# Fitting a nanobody to an *Egibacter rhizosphaerae* acyltransferase

Target acyltransferase: MDRSARIDRGFRVRPLGMRAGGPRIHLEEGVIVGRFALFQGRGTIRFGPYSRCRANCLFDAGESISVGAYTGIADYVSVRDTDHRFERTDQLIRDQGVVTSPVEIGRDVWIGHGATILKGVTIGNGAVVAAGAVVIEDVPELGIVGGVPAKVIGYRGEGTAG

Starting nanobody: QVQLQESGGGLVQAGGSLRLSCAASGYTFGIIIMGWYRQAPGKEREFVAAISRGGKPRYADSVKGRFTISRDNAKNTVYLQMNSLKPEDTAVYYCAALDRRRDFEMYWGQGTQVTVSS

Predicted starting complex, target first:
Amino acid sequence: MDRSARIDRGFRVRPLGMRAGGPRIHLEEGVIVGRFALFQGRGTIRFGPYSRCRANCLFDAGESISVGAYTGIADYVSVRDTDHRFERTDQLIRDQGVVTSPVEIGRDVWIGHGATILKGVTIGNGAVVAAGAVVIEDVPELGIVGGVPAKVIGYRGEGTAG
Amino acid sequence: QVQLQESGGGLVQAGGSLRLSCAASGYTFGIIIMGWYRQAPGKEREFVAAISRGGKPRYADSVKGRFTISRDNAKNTVYLQMNSLKPEDTAVYYCAALDRRRDFEMYWGQGTQVTVSS
């Protein structure tokens, strides 16, 4: 963790599974982690320079979650790179293991309040994820996505200046 | 803070046309995109069309060439002209607006029913 990184009160790190140890956490220069954030899992969680998350965010990495430089993440955002398997009906879901696929969030991204980012998603540089969106597919560079499931509804620089 | 009011839904025969309207009220200066989603019974809500404040439209593939979205910025109103309607277009149509000020929040209307009979 870079010495200039700041972590607000109520931050928790929680290992998951049967083995000891929590996530590998790398917070680069100028990172701010908001109140009551929860980082968990056995994978890597990396925040690039001057990126930030607000309060009550969840980062659950079984493999890796990366957040690019200058990216802002609003309150109550959930980011997960892991899903449970469920296809076998002769075993309990909890006994079928997991599938992981890394999440990569680019630089200069904004992720709105209450959004959910699911496994394997790449969010391109400069993208905007609207509040409450559930992102299950890649978001193109500069794309603006919204809804459940999130769909591209515009691009930055295409008459969207406000 | 932003309220959306849809109108123009109804019953129409296949091949017919309808024009939906959605007026935004309240503090609308932060709205950068307005558009339409639809939800058929038992299906997920899906994107139909959107238009930026600058007038750039986008369409779902399933409606491209048949639907036209337009915007009257002076009235804070978005329109959806729906031509060559098919039974598959039957759904509740929801107006949506993206407001940059509140962490890019989506505002939704209450929906208007469009029913296309064969």

The site includes the target's strand residues Ile144 and Ile153, a patch around Trp110, and the tail around Glu158 and Gly159. Both chains are numbered sequentially, without an antibody scheme. Every structure here is computed, and every verdict on binding comes from those models rather than from measurement. Each mutant is built on and compared with the template, the best design so far.

## The target's strands and their surroundings

Is the Arg58Gln mutant worse at binding than the starting nanobody?

Result: No, it is predicted to be better, and it becomes the template. In CDR2, Arg58 lies against target Tyr155, whereas glutamine touches both Tyr155 and Ile153. A shorter, neutral side chain may suit this largely nonpolar surface, even though binder Lys56 loses its salt bridge to target Glu158.

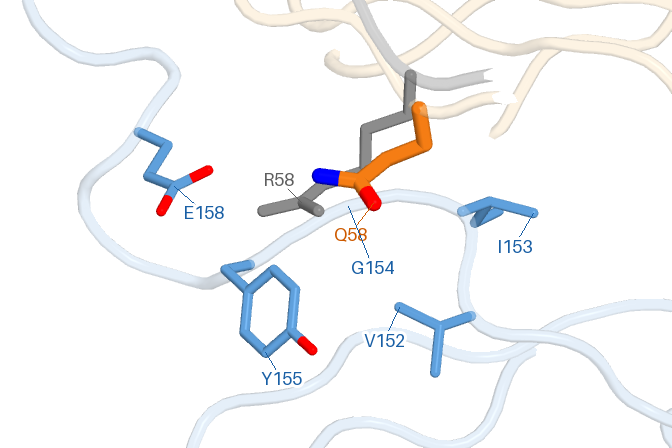
Arg58Gln near Ile153 and Tyr155, with the old side chain gray, the new one orange and target residues blue. The close-ups each come from a single predicted structure, whose polar contacts are dashed; the description keeps to bonds found in a majority of the models.

What happens to binding with Leu98Asn?

Result: Predicted binding gets much weaker. Leu98 in CDR3 rests on target Ile153, and the mutant cannot be placed reliably on the target. A polar amide is probably a poor partner for this hydrophobic spot.

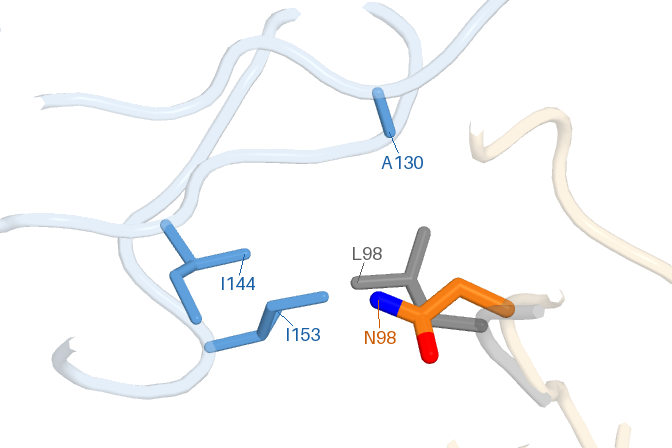
Leu98Asn laid onto the template's pose, near target Ala130, Ile144 and Ile153.

Would Ile32Phe + Ser52Thr + Gln58Arg + Glu105Met bind better or worse than the template?

Result: Far worse, by prediction. In the template, Ser52 hydrogen-bonds to the backbone of target Glu158 and Gln58 meets the strand, while Ile32 and Glu105 make little contact. No dependable complex emerges, and the blame cannot be assigned to one mutation.

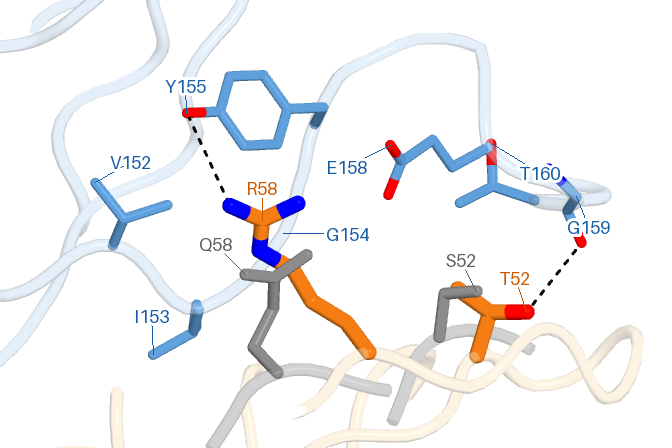
Gln58Arg and Ser52Thr near target Ile153, Tyr155 and Glu158.

## The surface under CDR3

Does Asp103Glu help or hurt?

Result: Neither; predicted binding is about the same, so the template stays. Binder Asp103 touches target Ala74 and Trp110. The longer glutamate keeps the Trp110 contact and forms a salt bridge with target Arg54. Aspartate makes that bridge in the starting model, so either acid may serve.

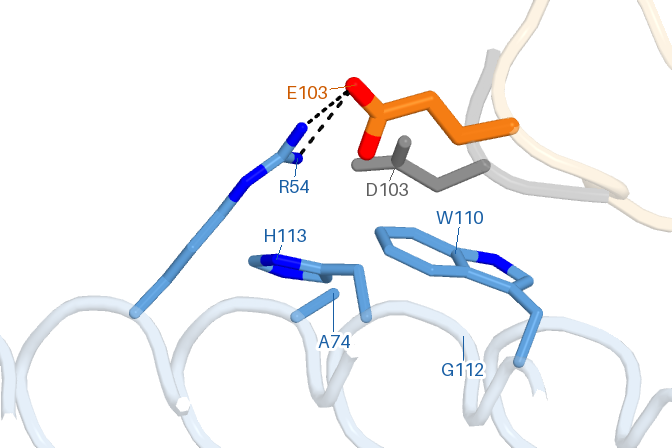
Asp103Glu near target Arg54, Ala74 and Trp110.

Would Leu98Ile be a step backward?

Result: Yes, modelled binding worsens sharply. Leucine contacts target Ile153, but its isomer leaves the nanobody without a credible placement. Isoleucine is also hydrophobic but branches nearer the backbone, which suggests that shape matters here as well as polarity.

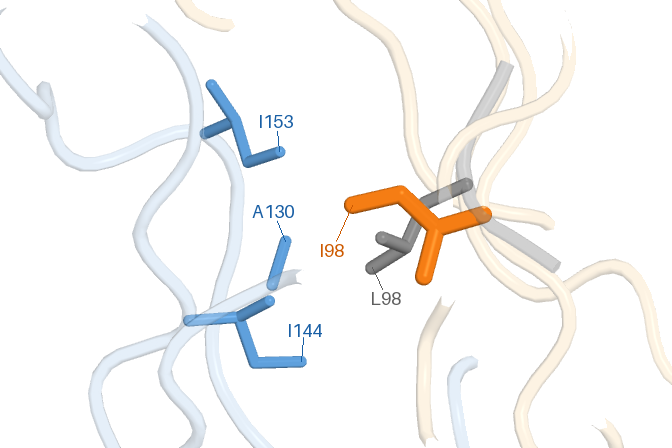
Leu98Ile near target Ala130, Ile144 and Ile153.

## CDR1, CDR2 and the target's tail

Does Phe29Ser make the nanobody stickier to the target?

Result: Yes, it is predicted to be stickier, and Ser29 joins the template. Neither residue at this CDR1 position keeps a lasting contact with the target, so the contacts do not explain the gain.

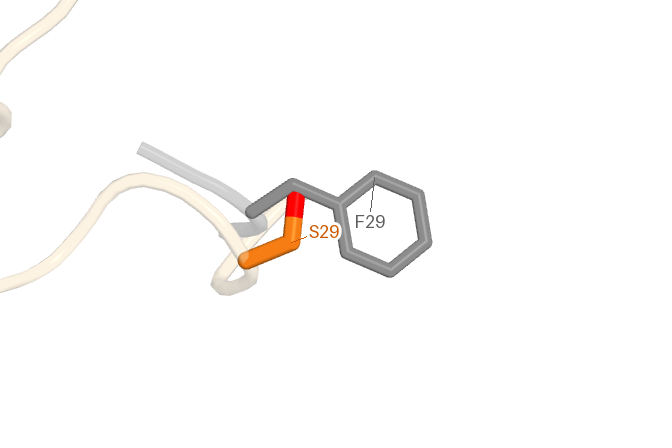
Phe29Ser, with no target residue close enough to draw.

Is Lys56Thr a worse binder than the template?

Result: Yes, it is predicted to be worse. Lys56 in CDR2 lies against target Glu158, which threonine only grazes. Losing a long, positive side chain beside that acid plausibly outweighs a new hydrogen bond from binder Arg100 to the backbone of target Gly162.

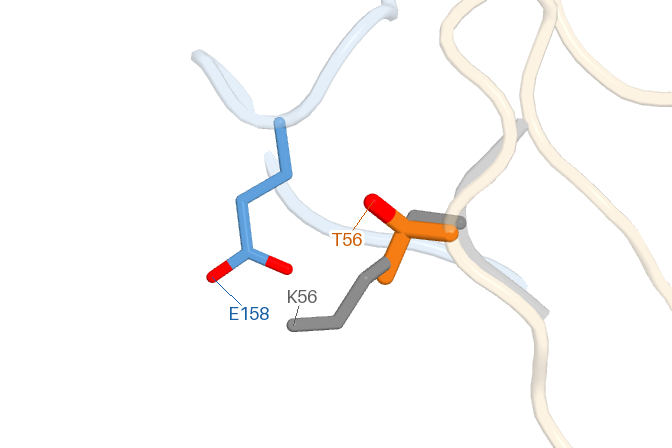
Lys56Thr beside target Glu158.

What happens if we go with Ile32Leu + Arg53Ile + Gly54Tyr + Gln58Tyr?

Result: Computed binding gets much weaker. The template's Ile32 touches target Thr160, its Gln58 meets the strand, and its Arg53 and Gly54 bond backbone to backbone with target Gly159. The mutant has no trustworthy bound arrangement. Replacing a flexible glycine could distort CDR2, but that change is not tested alone.

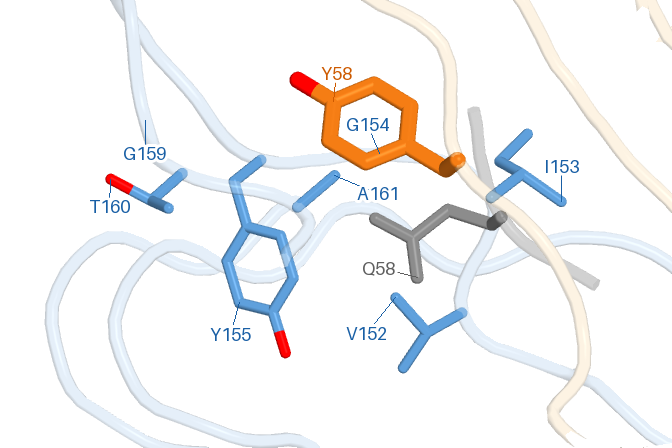
Gln58Tyr with target Ile153, Tyr155 and Gly159.

Would Arg53Trp bind better or worse?

Result: Much worse than the template, in the model. The backbone hydrogen bond to target Gly159 gives way to a glancing touch, and binder Ile33 and Ser52 lose contact with target Thr160 and Gly159, respectively. The bulky ring seems to disturb how the tail lies.

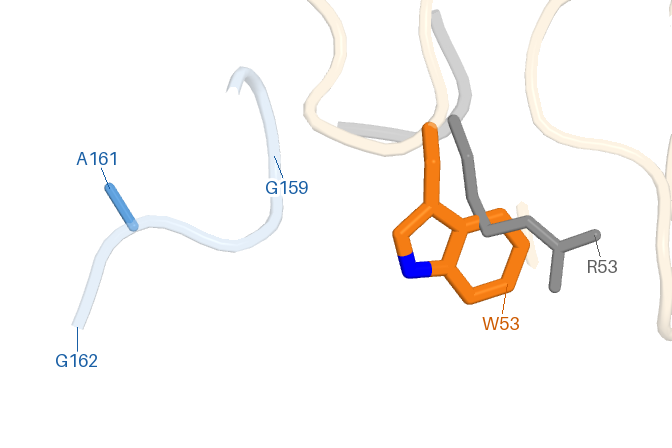
Arg53Trp near target Gly159, Ala161 and Gly162.

Does Ile32Tyr + Arg100Ala + Arg101Glu + Asp103Glu help or hurt?

Result: It helps predicted binding, and all four mutations enter the template. Where Ile32 in CDR1 touches target Thr160, tyrosine rests against Ile144 and Gly159 and hydrogen-bonds to the backbone of Tyr155, Gly157, Glu158 and Gly159. CDR2 adjusts: its Gly54 gains a backbone bond to target Glu158, while its Arg53 trades the bond to target Gly159 for simple packing.

In CDR3, Ala100 gives up arginine's contact with target Gly162, position 101 still has no stable partner, and Glu103 keeps aspartate's contacts. Tyrosine looks influential, but this mutant alone cannot show that.

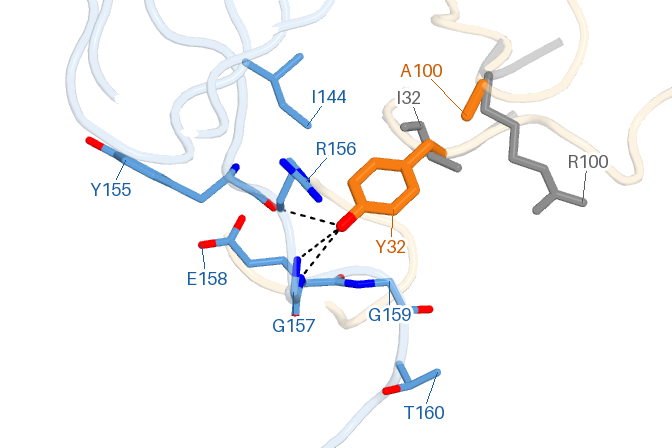
Ile32Tyr and Arg100Ala with target Ile144 and Tyr155 through Thr160.

Would Tyr32Ile be a step backward?

Result: Yes, predicted binding worsens. Isoleucine returns to target Thr160, tyrosine's hydrogen bonds vanish, and binder Gly54 pairs with target Gly159 instead of Glu158. Because the CDR3 mutations remain, this reversal isolates a contribution from Tyr32.

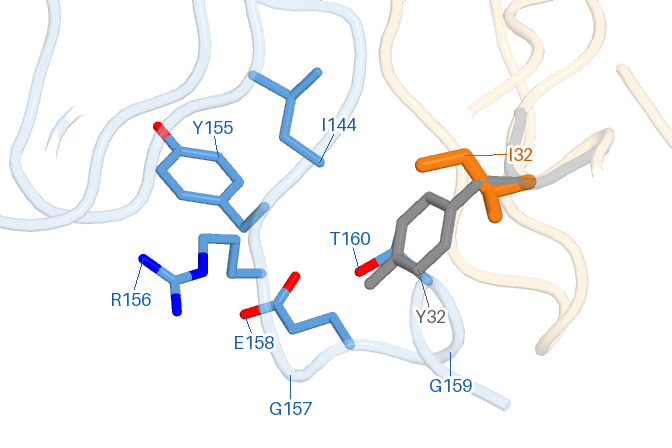
Tyr32Ile near target Ile144, Gly159 and Thr160.

Does Tyr32Arg make the nanobody stickier?

Result: No, it is modelled as far less sticky. Arginine only brushes target Glu158 through Thr160, replacing none of tyrosine's hydrogen bonds, and binder Ser52 and Gly54 lose theirs to target Glu158. Offering hydrogen-bond donors is apparently not enough without a suitable shape.

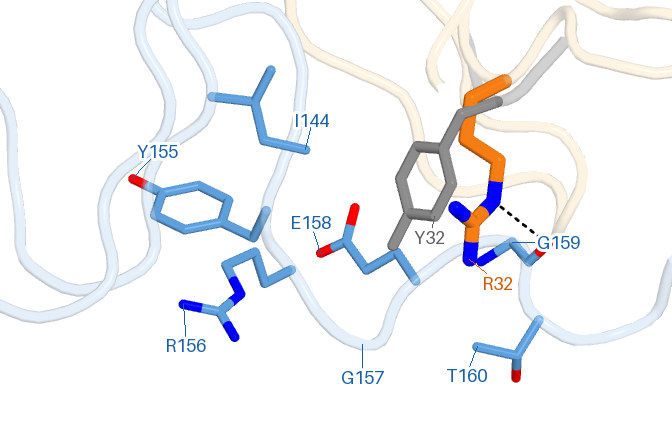
Tyr32Arg near target Glu158, Gly159 and Thr160.

## Where CDR2 and CDR3 meet the target

Is Arg53Gln + Leu98Val + Glu103Trp + Met106Trp worse at binding than the template?

Result: Yes, it is predicted to be far worse. Binder Arg53 touches the tail, Leu98 and Met106 lie by target Ala130, and Glu103 pairs with target Arg54. The mutant finds no convincing fit. Crowding, the lost charge or an isoleucine-like branch at position 98 could each contribute.

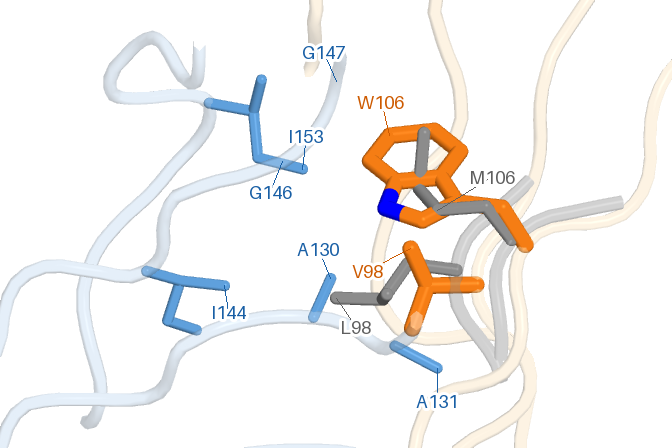
Met106Trp and Leu98Val laid onto the template's pose, near target Ala130, Ile144 and Ile153.

What happens to binding with Arg53Lys?

Result: Very little; the prediction is roughly unchanged, and Arg53 stays. Both side chains lie against target Gly159, and binder Met106 adds a contact with target Ile153. Unlike tryptophan, lysine preserves a flexible, positive side chain, which may be why it is tolerated.

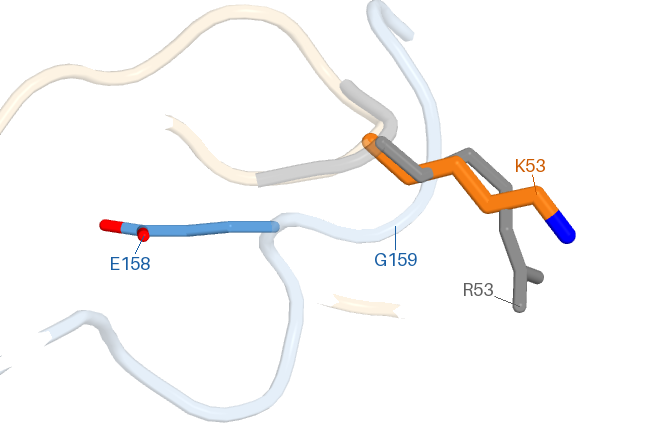
Arg53Lys beside target Glu158 and Gly159.

Would Ala50Ile + Ser52Tyr + Glu103Leu + Glu105Tyr bind better or worse?

Result: It is expected to bind far worse. The template's Ala50 sits on target Ile153, its Ser52 bonds to the tail, its Glu103 supplies the salt bridge and its Glu105 makes only slight contact. The mutant's placement is uncertain. Enlarging two small CDR2 residues may crowd the interface, though the effects cannot be separated.

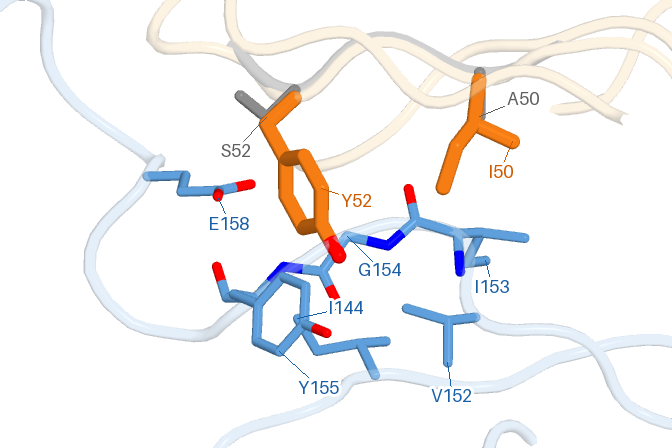
Ser52Tyr and Ala50Ile laid onto the template's pose, near target Ile153, Tyr155 and Glu158.

Does Phe104Val help or hurt?

Result: It hurts predicted binding. Valine keeps this CDR3 position's contacts with target Trp110 and Val128 and its backbone bond to Ala131, and even adds Ala130. However, binder Glu103 loses touch with Trp110. The broad aromatic ring probably fills this patch better.

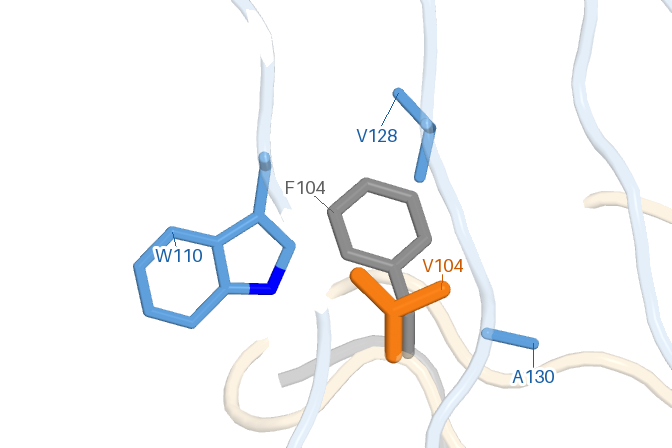
Phe104Val near target Trp110, Val128 and Ala130.

## CDR1 between strands and tail

Would Tyr32Asp be a step backward?

Result: Yes, computed binding worsens greatly. Aspartate merely skims target Gly159, losing tyrosine's contact with Ile144 and its backbone hydrogen bonds. It is probably too short, and its carboxylate cannot donate a hydrogen bond.

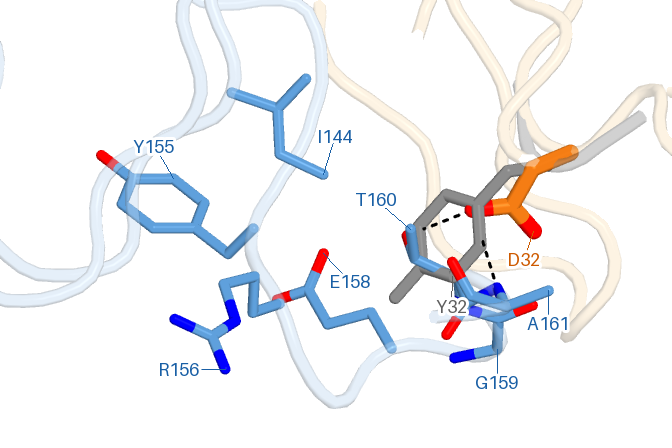
Tyr32Asp near target Ile144, Glu158 and Gly159.

Does Ile33Leu make the nanobody stickier?

Result: No, it is predicted to be far less sticky. Both isomers rest on target Ile144 and Ile153, so the contacts leave the loss unexplained. The exact shape of the side chain may matter.

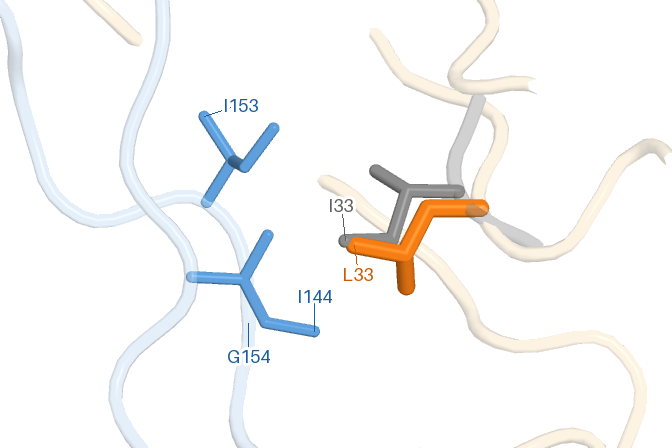
Ile33Leu near target Ile144 and Ile153.

## The whole interface

The best design carries Phe29Ser + Ile32Tyr + Arg58Gln + Arg100Ala + Arg101Glu + Asp103Glu. It is predicted to bind far better than the starting nanobody, with moderate confidence in the modelled interface.

Its sequence: QVQLQESGGGLVQAGGSLRLSCAASGYTSGIYIMGWYRQAPGKEREFVAAISRGGKPQYADSVKGRFTISRDNAKNTVYLQMNSLKPEDTAVYYCAALDAEREFEMYWGQGTQVTVSS

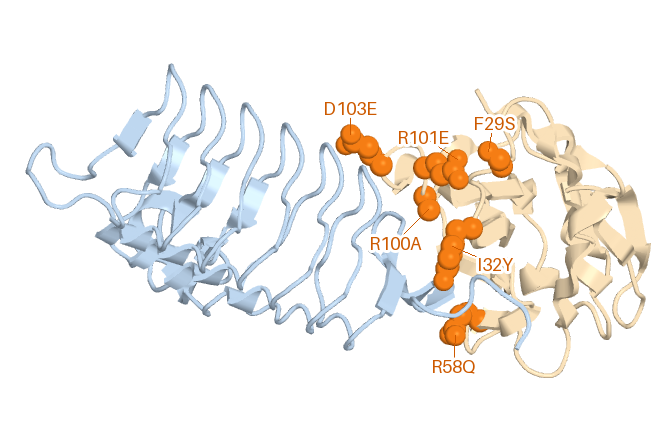
The final complex, with the target pale blue, the binder pale orange and side chains that differ from the start as orange spheres.

At the target's tail, the predictions favor a binder with Tyr32, which combines ring packing with hydrogen bonds to the backbone. Small Ser52 and Gly54 add their own bonds, supported by arginine or lysine at 53 and lysine at 56. Over the target's strands, the favored residues are hydrophobic Ile33 and Leu98 and neutral Gln58, alongside Ala50 and the untested framework contacts Tyr37 and Phe47. Near target Trp110 and Arg54, the models favor an aromatic Phe104 and accept either acid at 103. Ser29 is preferred without an evident contact.

The predictions argue against arginine or aspartate at binder position 32, tryptophan at 53, threonine at 56, asparagine at 98 and valine at 104. They also warn against treating leucine and isoleucine as interchangeable at 33 and 98, where shape appears to count as much as hydrophobicity.